A minibinder on the helix and strand face of an archaeal LAGLIDADG protein

The surface covered by the binder consisted of a short, arginine-bearing helix, several strands and the loops around them, with hydrophobic side chains lying among both basic and acidic groups. It belonged to a homing endonuclease LAGLIDADG domain-containing protein from unclassified Euryarchaeota, and the sequence used may be one domain of that protein. The binder was an 87-residue helical minibinder. All structures and effects on binding described here were computed, and none was measured.

Target sequence: MRSMTRKSMMGLVREGTRKVRGPGYIVTWDVNSRDQTMTNRVRYFMFGNGARSPDDGLPRVGFVWKEGVRYVAQSTLFVKPHRLAEVRRFLTENGIDHDLDPVVFT

Starting binder sequence: MSDSEKIEKEAQKKMDKLLEEYKKILESNDDLDEDFYDEKFEKIFKKIKKLLKEYSNSISKRERKHLLAIAYNKMDNIEEEVKKKKQ

Predicted structure:
């Protein structure tokens, strides 16, 4: 029995990001599963946590919901070139091991 | 060097067979129910993840994630292609 009123998180992200194609980057990363602080920090960056931005009161949008970002699977995204700097900065500033592989999704 | 590339091509070939299986499953059903599409997507995607894990001694974790992203995009395109033909 699935949720009465909602798709799963994976289904919602897939539906919302499936149009993201063209030149971009496959972004992959690794976080030690025992590092709960970093695991949670990545989760909040990627998916948000429902909190409102103190700047404008609007809901904070997780990175996967931003224009030009496509969620693939755990620790794996496709991003358009104009979105790369934000995710690279996040991963680098937090010392998270990652790869950025240029690709064209047709 | 050549062996590593040969193994990755072998894995890609097996992934392509799973993608064709996905396409055949979708084409064999005239139902436009999104729950059907979600169910079959997850079924095949899980098979692809399992296939790539079988290559964990030969293909790095990062390369397997890369291949998974490629497969994901192809599956999404297959679903859209099939939906267009039914409309």
């Amino acid at each position: 029995m699935r949720s009465m009123t909602r798709k799963s998180m994976m289904g919602l992200v897939r539906e919302g990001t499936r149009k993201v194609r063209g030149p971009g980057y496959i972004v992959t990363w690794d976080v030690n599963s025992r590092d709960q602080t970093m695991t949670n920090r990545v989760r909040y960056f990627m998916f948000g946590n429902g909190a409102r931005s103190p700047d404008d009161g609007l809901p904070r949008v997780g990175f996967v919901w931003k224009e030009g970002v496509r969620y693939v699977a755990q620790s794996t995204l496709f991003v358009k070139p104009h979105r790369l700097a934000e995710v690279r900065r996040f991963l680098t500033e937090n010392g998270i091991d990652h790869d950025l592989d240029p690709v064209v999704f047709t | 060097m050549s062996d590593s590339e040969k193994i990755e091509k072998e894995a890609q070939k097996k992934m392509d067979k799973l993608l064709e299986e996905y396409k055949k499953i979708l084409e064999s059903n005239d139902d436009l129910d999104e729950d059907f599409y979600d169910e079959k997507f997850e079924k095949i995607f899980k098979k692809i993840k399992k296939l790539l894990k079988e290559y964990s001694n030969s293909i790095s974790k990062r390369e397997r994630k890369h291949l998974l992203a490629i497969a994901y995009n192809k599956m999404d395109n297959i679903e859209e292609e099939v939906k267009k033909k039914k409309q």

The binder's second helix placed D38 and F41 against target R14. Its third helix ran from target D30 and D99, across I26, V72 and F105, to the arginines R70, R21 and R18. Each step mutated the best design so far, called the reference, and was compared with it.

Once D38N, E54S and K65A were in the sequence, predicted affinity was much higher, and this variant became the reference. On the second helix, N38 hydrogen-bonded to target R14, replacing the aspartate's salt bridges to K7 and R14. On the third, A65 still lay against target T28 but gave up the lysine's bonds to D30 and the W29 backbone. Binder position 54 made no lasting contact in either form. These contacts did not explain the gain, and no single mutation could be credited.

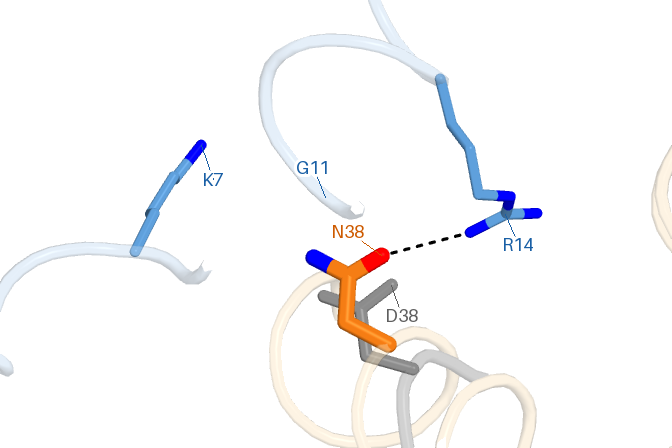
D38N beside target K7, G11 and R14, with the old side chain in gray, the new one in orange and target residues in blue. The close-ups each come from a single predicted structure, whose polar contacts are dashed; the discussion ignores those that don't recur across predictions.

With I70M and E80K, both on the third helix, the reference was predicted to remain by far the better binder. I70 had only grazed target V103 and F105, while E80 had rested on R18 and paired with R21. The variant could not be placed reliably on the target. A lysine facing those arginines may have been repelled, although the methionine could also have contributed.

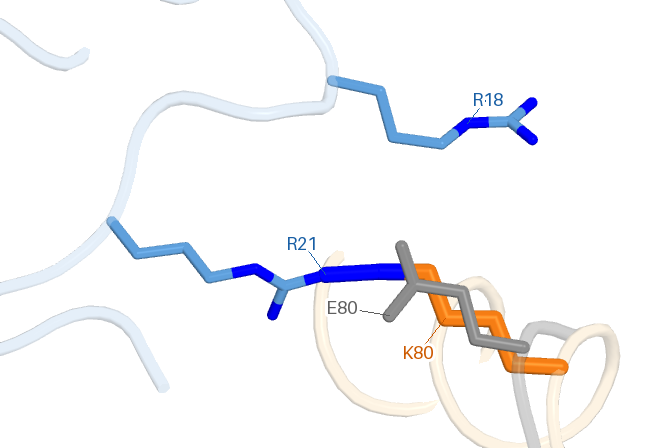
E80K with target R18 and R21.

The computed effect of N38W, F41Q and N73E was a large reduction in binding, again without a dependable model of the complex. In the reference, N38 had hydrogen-bonded to target R14, F41 had covered M10 and R14, and N73 had bonded to R21 and R70 while touching F105. Both binding helices were altered at once, so the cause could not be localized.

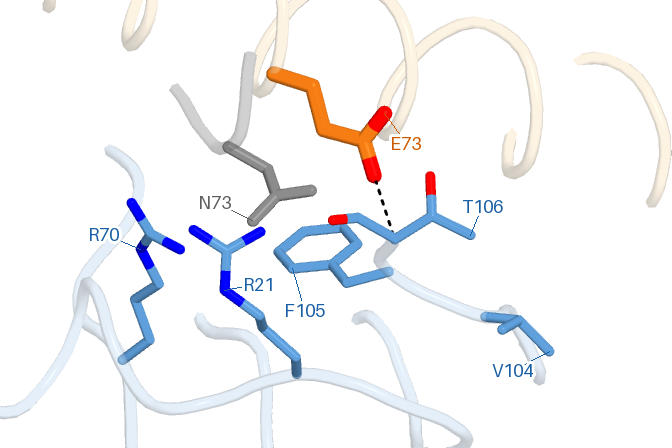
N73E with target R21, R70 and V104 to T106.

Modeled next were N73D and N77Y, which appeared to impair binding severely. D73 formed a salt bridge with target R70 and hydrogen bonds with T106, but Y77 found no stable partner. Both asparagines had hydrogen-bonded to target R21, and neither replacement did. Binder Y72 also lost its bond to the backbone of target Y71. The new polar contacts apparently did not make up for these losses.

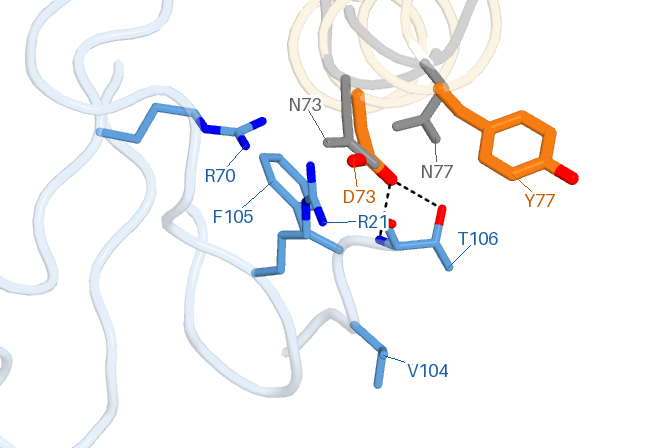
N73D and N77Y with target R21, R70 and V104 to T106.

Given S56K and Y72M, predicted binding rose, and both mutations entered the reference. Position 56, in a binder loop, stayed clear of the interface. M72 retained the tyrosine's contacts with target M10, R70 and V72, but not those with R14 or the Y71 backbone. Meanwhile, binder E34 gained a salt bridge to target R14 as binder D76 lost one. A flexible hydrophobic chain may have fitted this patch better than a rigid ring, though its effect was not separated from that of S56K.

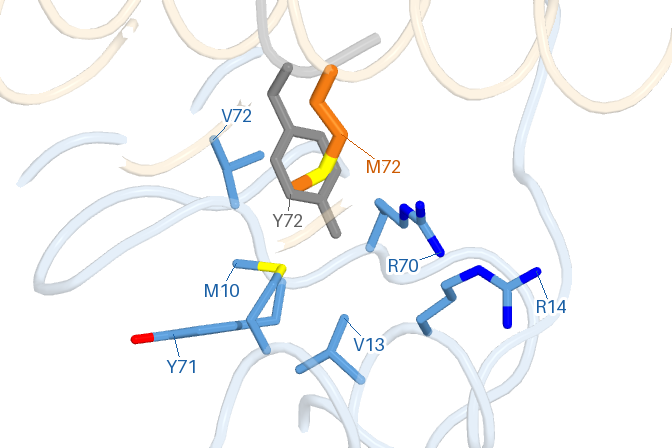
Y72M among target M10, V13, R14, R70, Y71 and V72.

The predicted affinity of the E42D, F45W and N73L variant decreased sharply. On the second helix, the shorter D42 lost the glutamate's hydrogen bond to target S8, and the larger W45 met V72 instead of M10. On the third, L73 touched target F78 as well as F105, while binder R62 lost its salt bridge to target D101. The added hydrophobic bulk may have disturbed the fit of the helices.

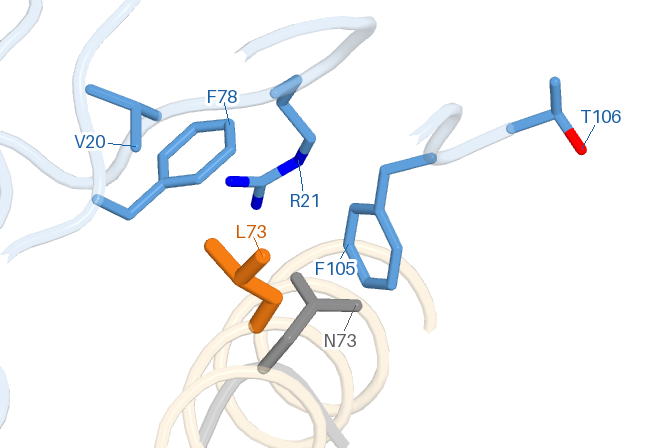
N73L with target V20, R21, F78, F105 and T106.

After N38L and E80S were introduced, predicted affinity was lower. L38 lay against target M10, R14 and Y71 but could not hydrogen-bond to R14, and S80 lost the salt bridge to R21. The binder shifted, drawing its F41 away from target M10 and R14. The polar amide at position 38 may have helped to hold the second helix in register.

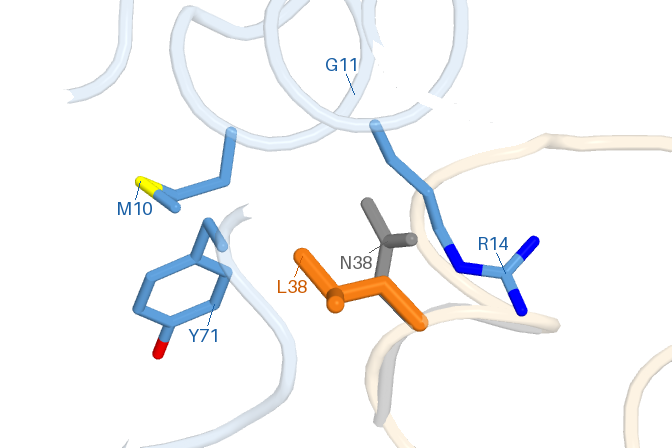
N38L with target M10, G11, R14 and Y71, the old binder superimposed on the new pose.

With R62I, the reference was roughly matched as a predicted binder and was retained. Near the start of the third helix, R62 had formed salt bridges with target D99 and D101. Isoleucine instead lay across D99, L100 and D101. Nonpolar contact seemed able to substitute for these ion pairs, perhaps because exposed charges gain little by exchanging water for one another.

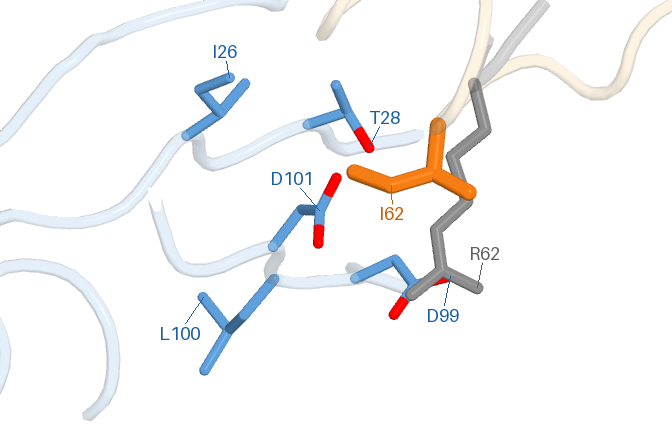
R62I with target I26, T28, D99, L100 and D101.

The computed effect of I70L and M72L was negligible, and neither was kept. Position 70 remained marginal, brushing target V103 instead of F105. L72 preserved the contacts with target R70 and V72 and exchanged M10 for V13. This patch appeared to accept either aliphatic side chain.

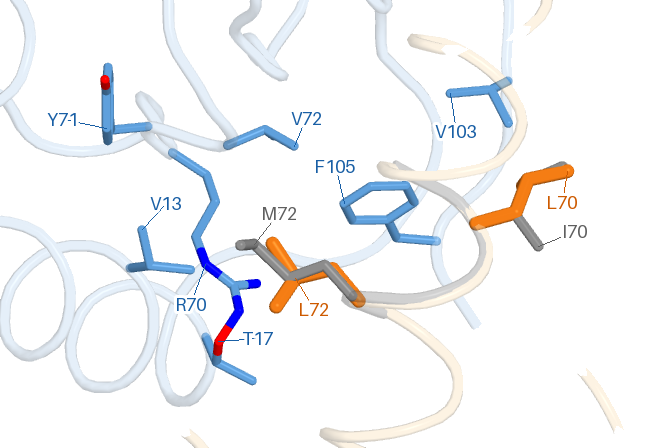
M72L and I70L with target V13, T17, R70 to V72, V103 and F105.

Modeling Y37V suggested that binding was essentially unaffected, and the reference stood. Tyrosine and valine alike only skimmed target R14 from the second helix, so the ring probably contributed little at this stage. The salt bridge from binder E34 to target R14 also disappeared, with no evident net cost.

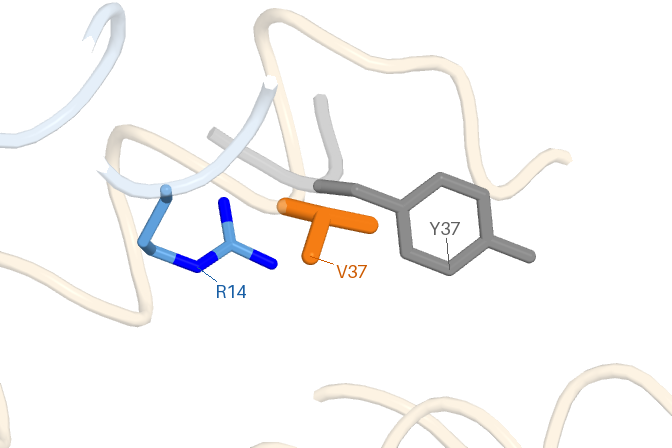
Y37V beside target R14.

Given E80Q, predicted binding stayed about level, and the glutamate was retained. The salt bridge to target R21 dwindled to a slight touch, while binder N73 picked up a hydrogen bond to that arginine. The charge at position 80 thus seemed dispensable, which suggested that its removal alone did not account for the earlier lysine and serine results.

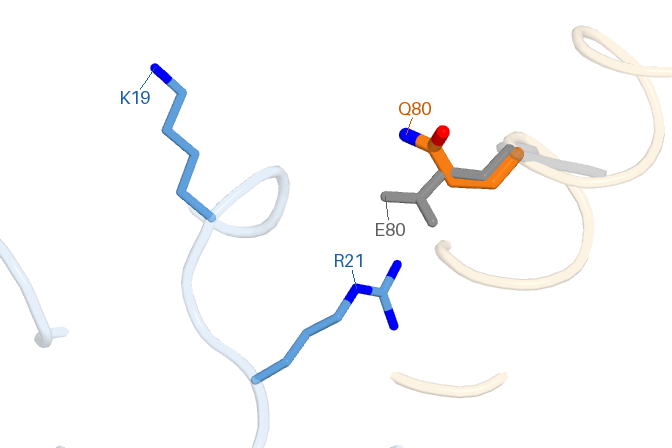
E80Q with target K19 and R21.

For the A69V, I70A and D76S variant, predicted affinity fell steeply. V69 kept target I26 and F105 but lost V72, and A70 no longer reached the target. S76 hydrogen-bonded to target R21 in place of the aspartate's salt bridge to R70. Crowding at position 69 and loss of that bridge were both plausible causes, since all three mutations altered the middle of the third helix.

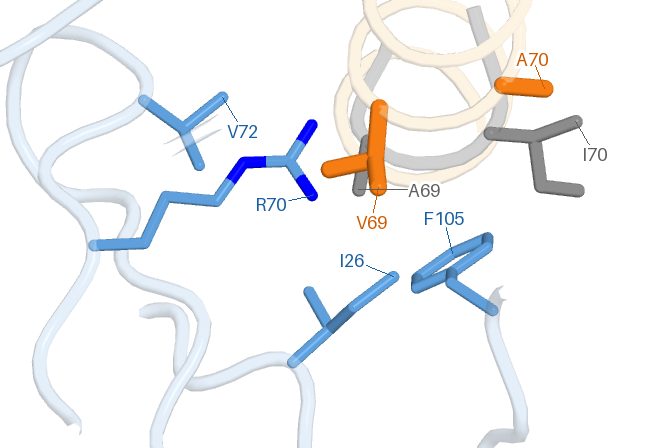
A69V and I70A with target I26, R70, V72 and F105.

With R62D in place, affinity was predicted to be lower. The aspartate made no lasting contact, the binder moved, and its K61 lost a salt bridge to target D30. Because isoleucine had been tolerated here, the missing positive charge was an insufficient explanation. More likely, a short acidic side chain was repelled by target D99 and D101 and offered no packing in return.

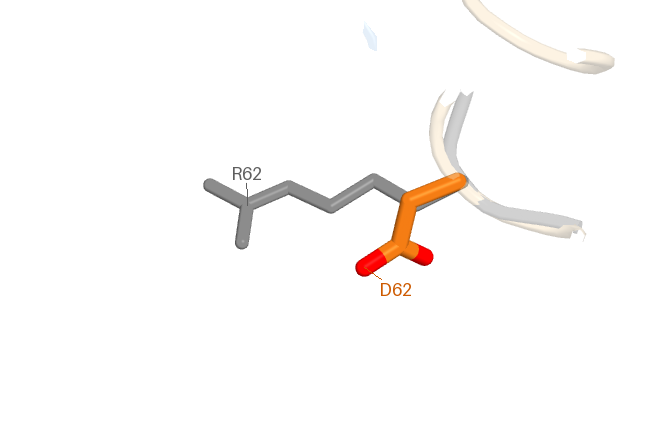
R62D, the old binder superimposed on the new pose, with no target residue near enough to be drawn.

The N77H variant was predicted to outperform the reference, and it took over that role. Late in the third helix, N77 had hydrogen-bonded to target R21. The histidine instead rested against T106, the last residue of the target sequence, and bonded to its backbone. On the second helix, Y37 settled against target R14, and N38 against G11 and E15. A compact ring able to hydrogen-bond apparently suited this site, where the larger tyrosine, tested with N73D, had found no hold.

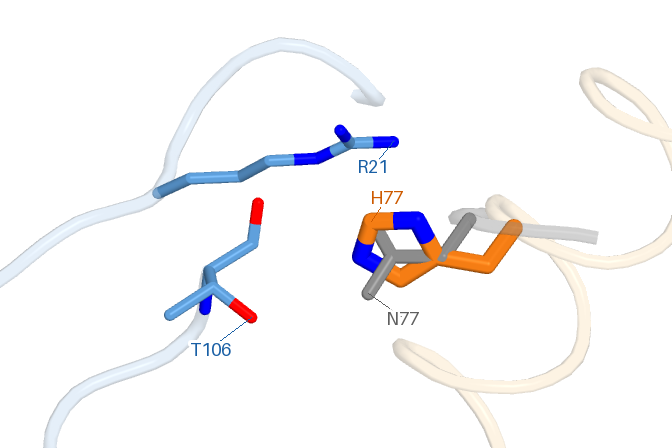
N77H with target R21 and T106.

The computed effect of E34L, A65V and L68F was a large loss of binding. L34 traded the salt bridge to target R14 for contact with G11 and L12. V65 met target D101 and V103 instead of T76, and F68 reached I26, whereas the leucine had grazed V72 and A73. The binder shifted, and its N38 left target E15. The extra bulk on the third helix may have forced this displacement.

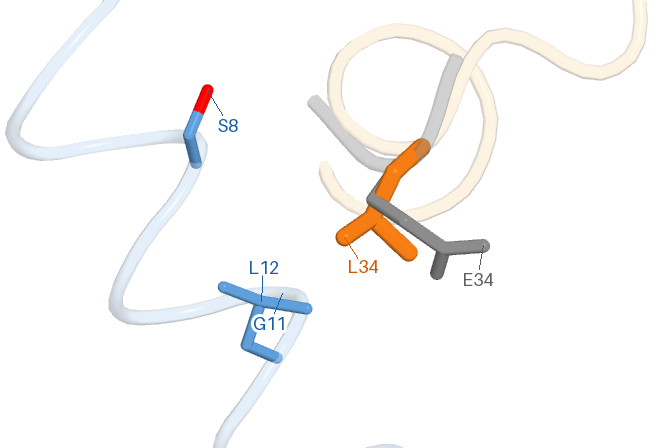
E34L with target S8, G11 and L12, the old binder superimposed on the new pose.

In the model, F41I appeared to weaken binding greatly. Phenylalanine had spanned target M10 and R14, but isoleucine touched only R14. The pose changed, and binder E34, Y37 and N38 all lost contacts with the target helix. Hydrophobicity alone was therefore not enough, and the reach and flat face of the ring probably anchored the second helix.

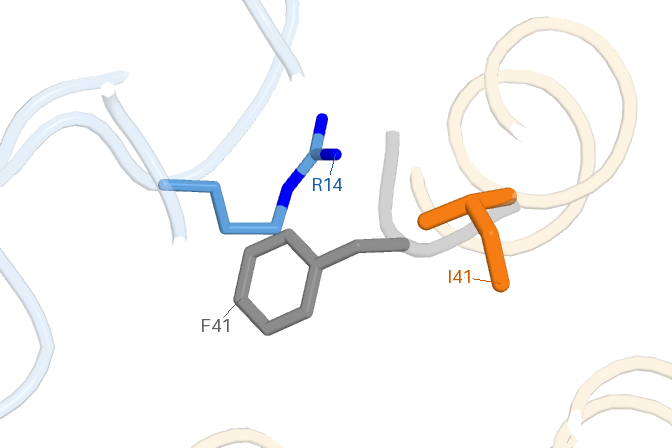
F41I beside target R14, the old binder superimposed on the new pose.

Given E34M, K61L and L68V, predicted binding dropped. M34 and L61 made no persistent contact, whereas E34 had paired with target R14, and K61 had bonded to D30 and the W29 backbone. V68, like the leucine, scarcely met target V72 and A73. Removing polar links without gaining packing at those positions was the likeliest cause.

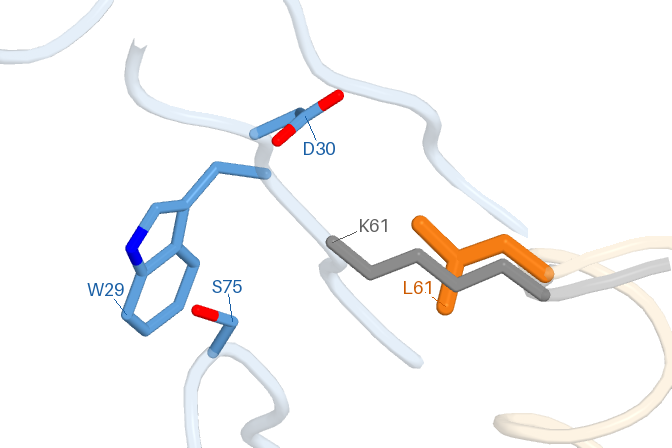
K61L with target W29, D30 and S75.

The predicted affinity of the A65N variant decreased markedly. Alanine had sat against target T76, but asparagine met D101, and the binder slid so that its Y37 and N38 lost contacts with the target helix. The site seemed to favor a very small side chain, consistent with the results for variants containing lysine or valine there.

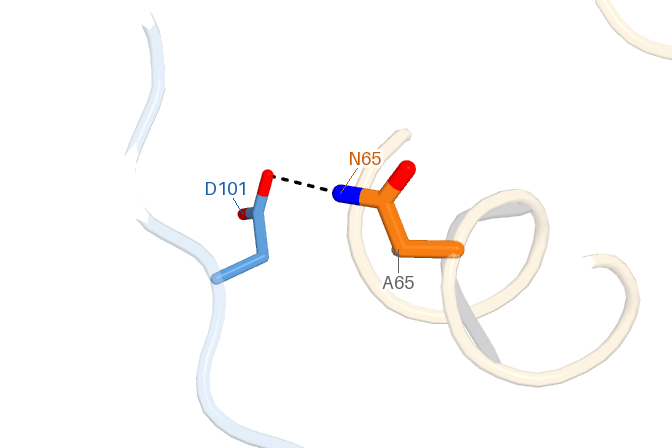
A65N beside target D101, the old binder superimposed on the new pose.

The best design overall was the reference established by N77H, which also carried D38N, E54S, S56K, K65A and Y72M. Its interface was modeled with confidence, and it was predicted to bind far better than the starting design.

Final binder sequence: MSDSEKIEKEAQKKMDKLLEEYKKILESNDDLDEDFYNEKFEKIFKKIKKLLKSYKNSISKRERAHLLAIAMNKMDHIEEEVKKKKQ

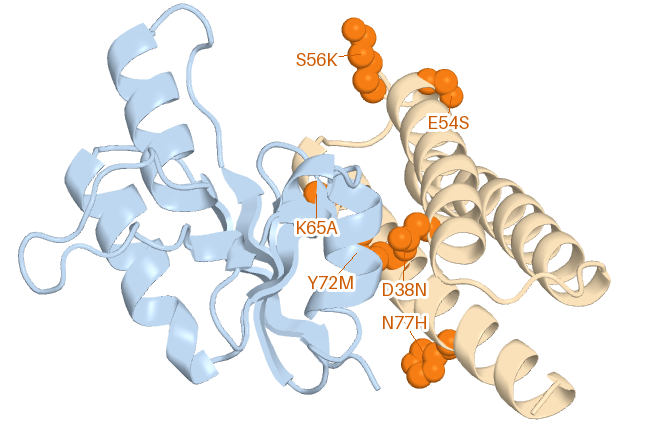
The final complex, with the target in pale blue, the binder in pale orange and side chains differing from the start as orange spheres.

On this target, the predictions most clearly favored phenylalanine at binder position 41 over target M10 and R14, alanine at 65 against T76, and histidine at 77 against T106. Evidence from combined mutations also supported asparagine at 38 near target R14 and E15, methionine or leucine at 72 against R70 and V72, and retention of binder K61, A69, N73 and D76. Position 62 accepted arginine or isoleucine, and position 80 glutamate or glutamine. The predictions disfavored an acid at 62, isoleucine at 41, larger residues at 65 and, less certainly, lysine at 80. Several salt bridges seemed expendable, whereas every variant that displaced the binder was predicted to bind less well.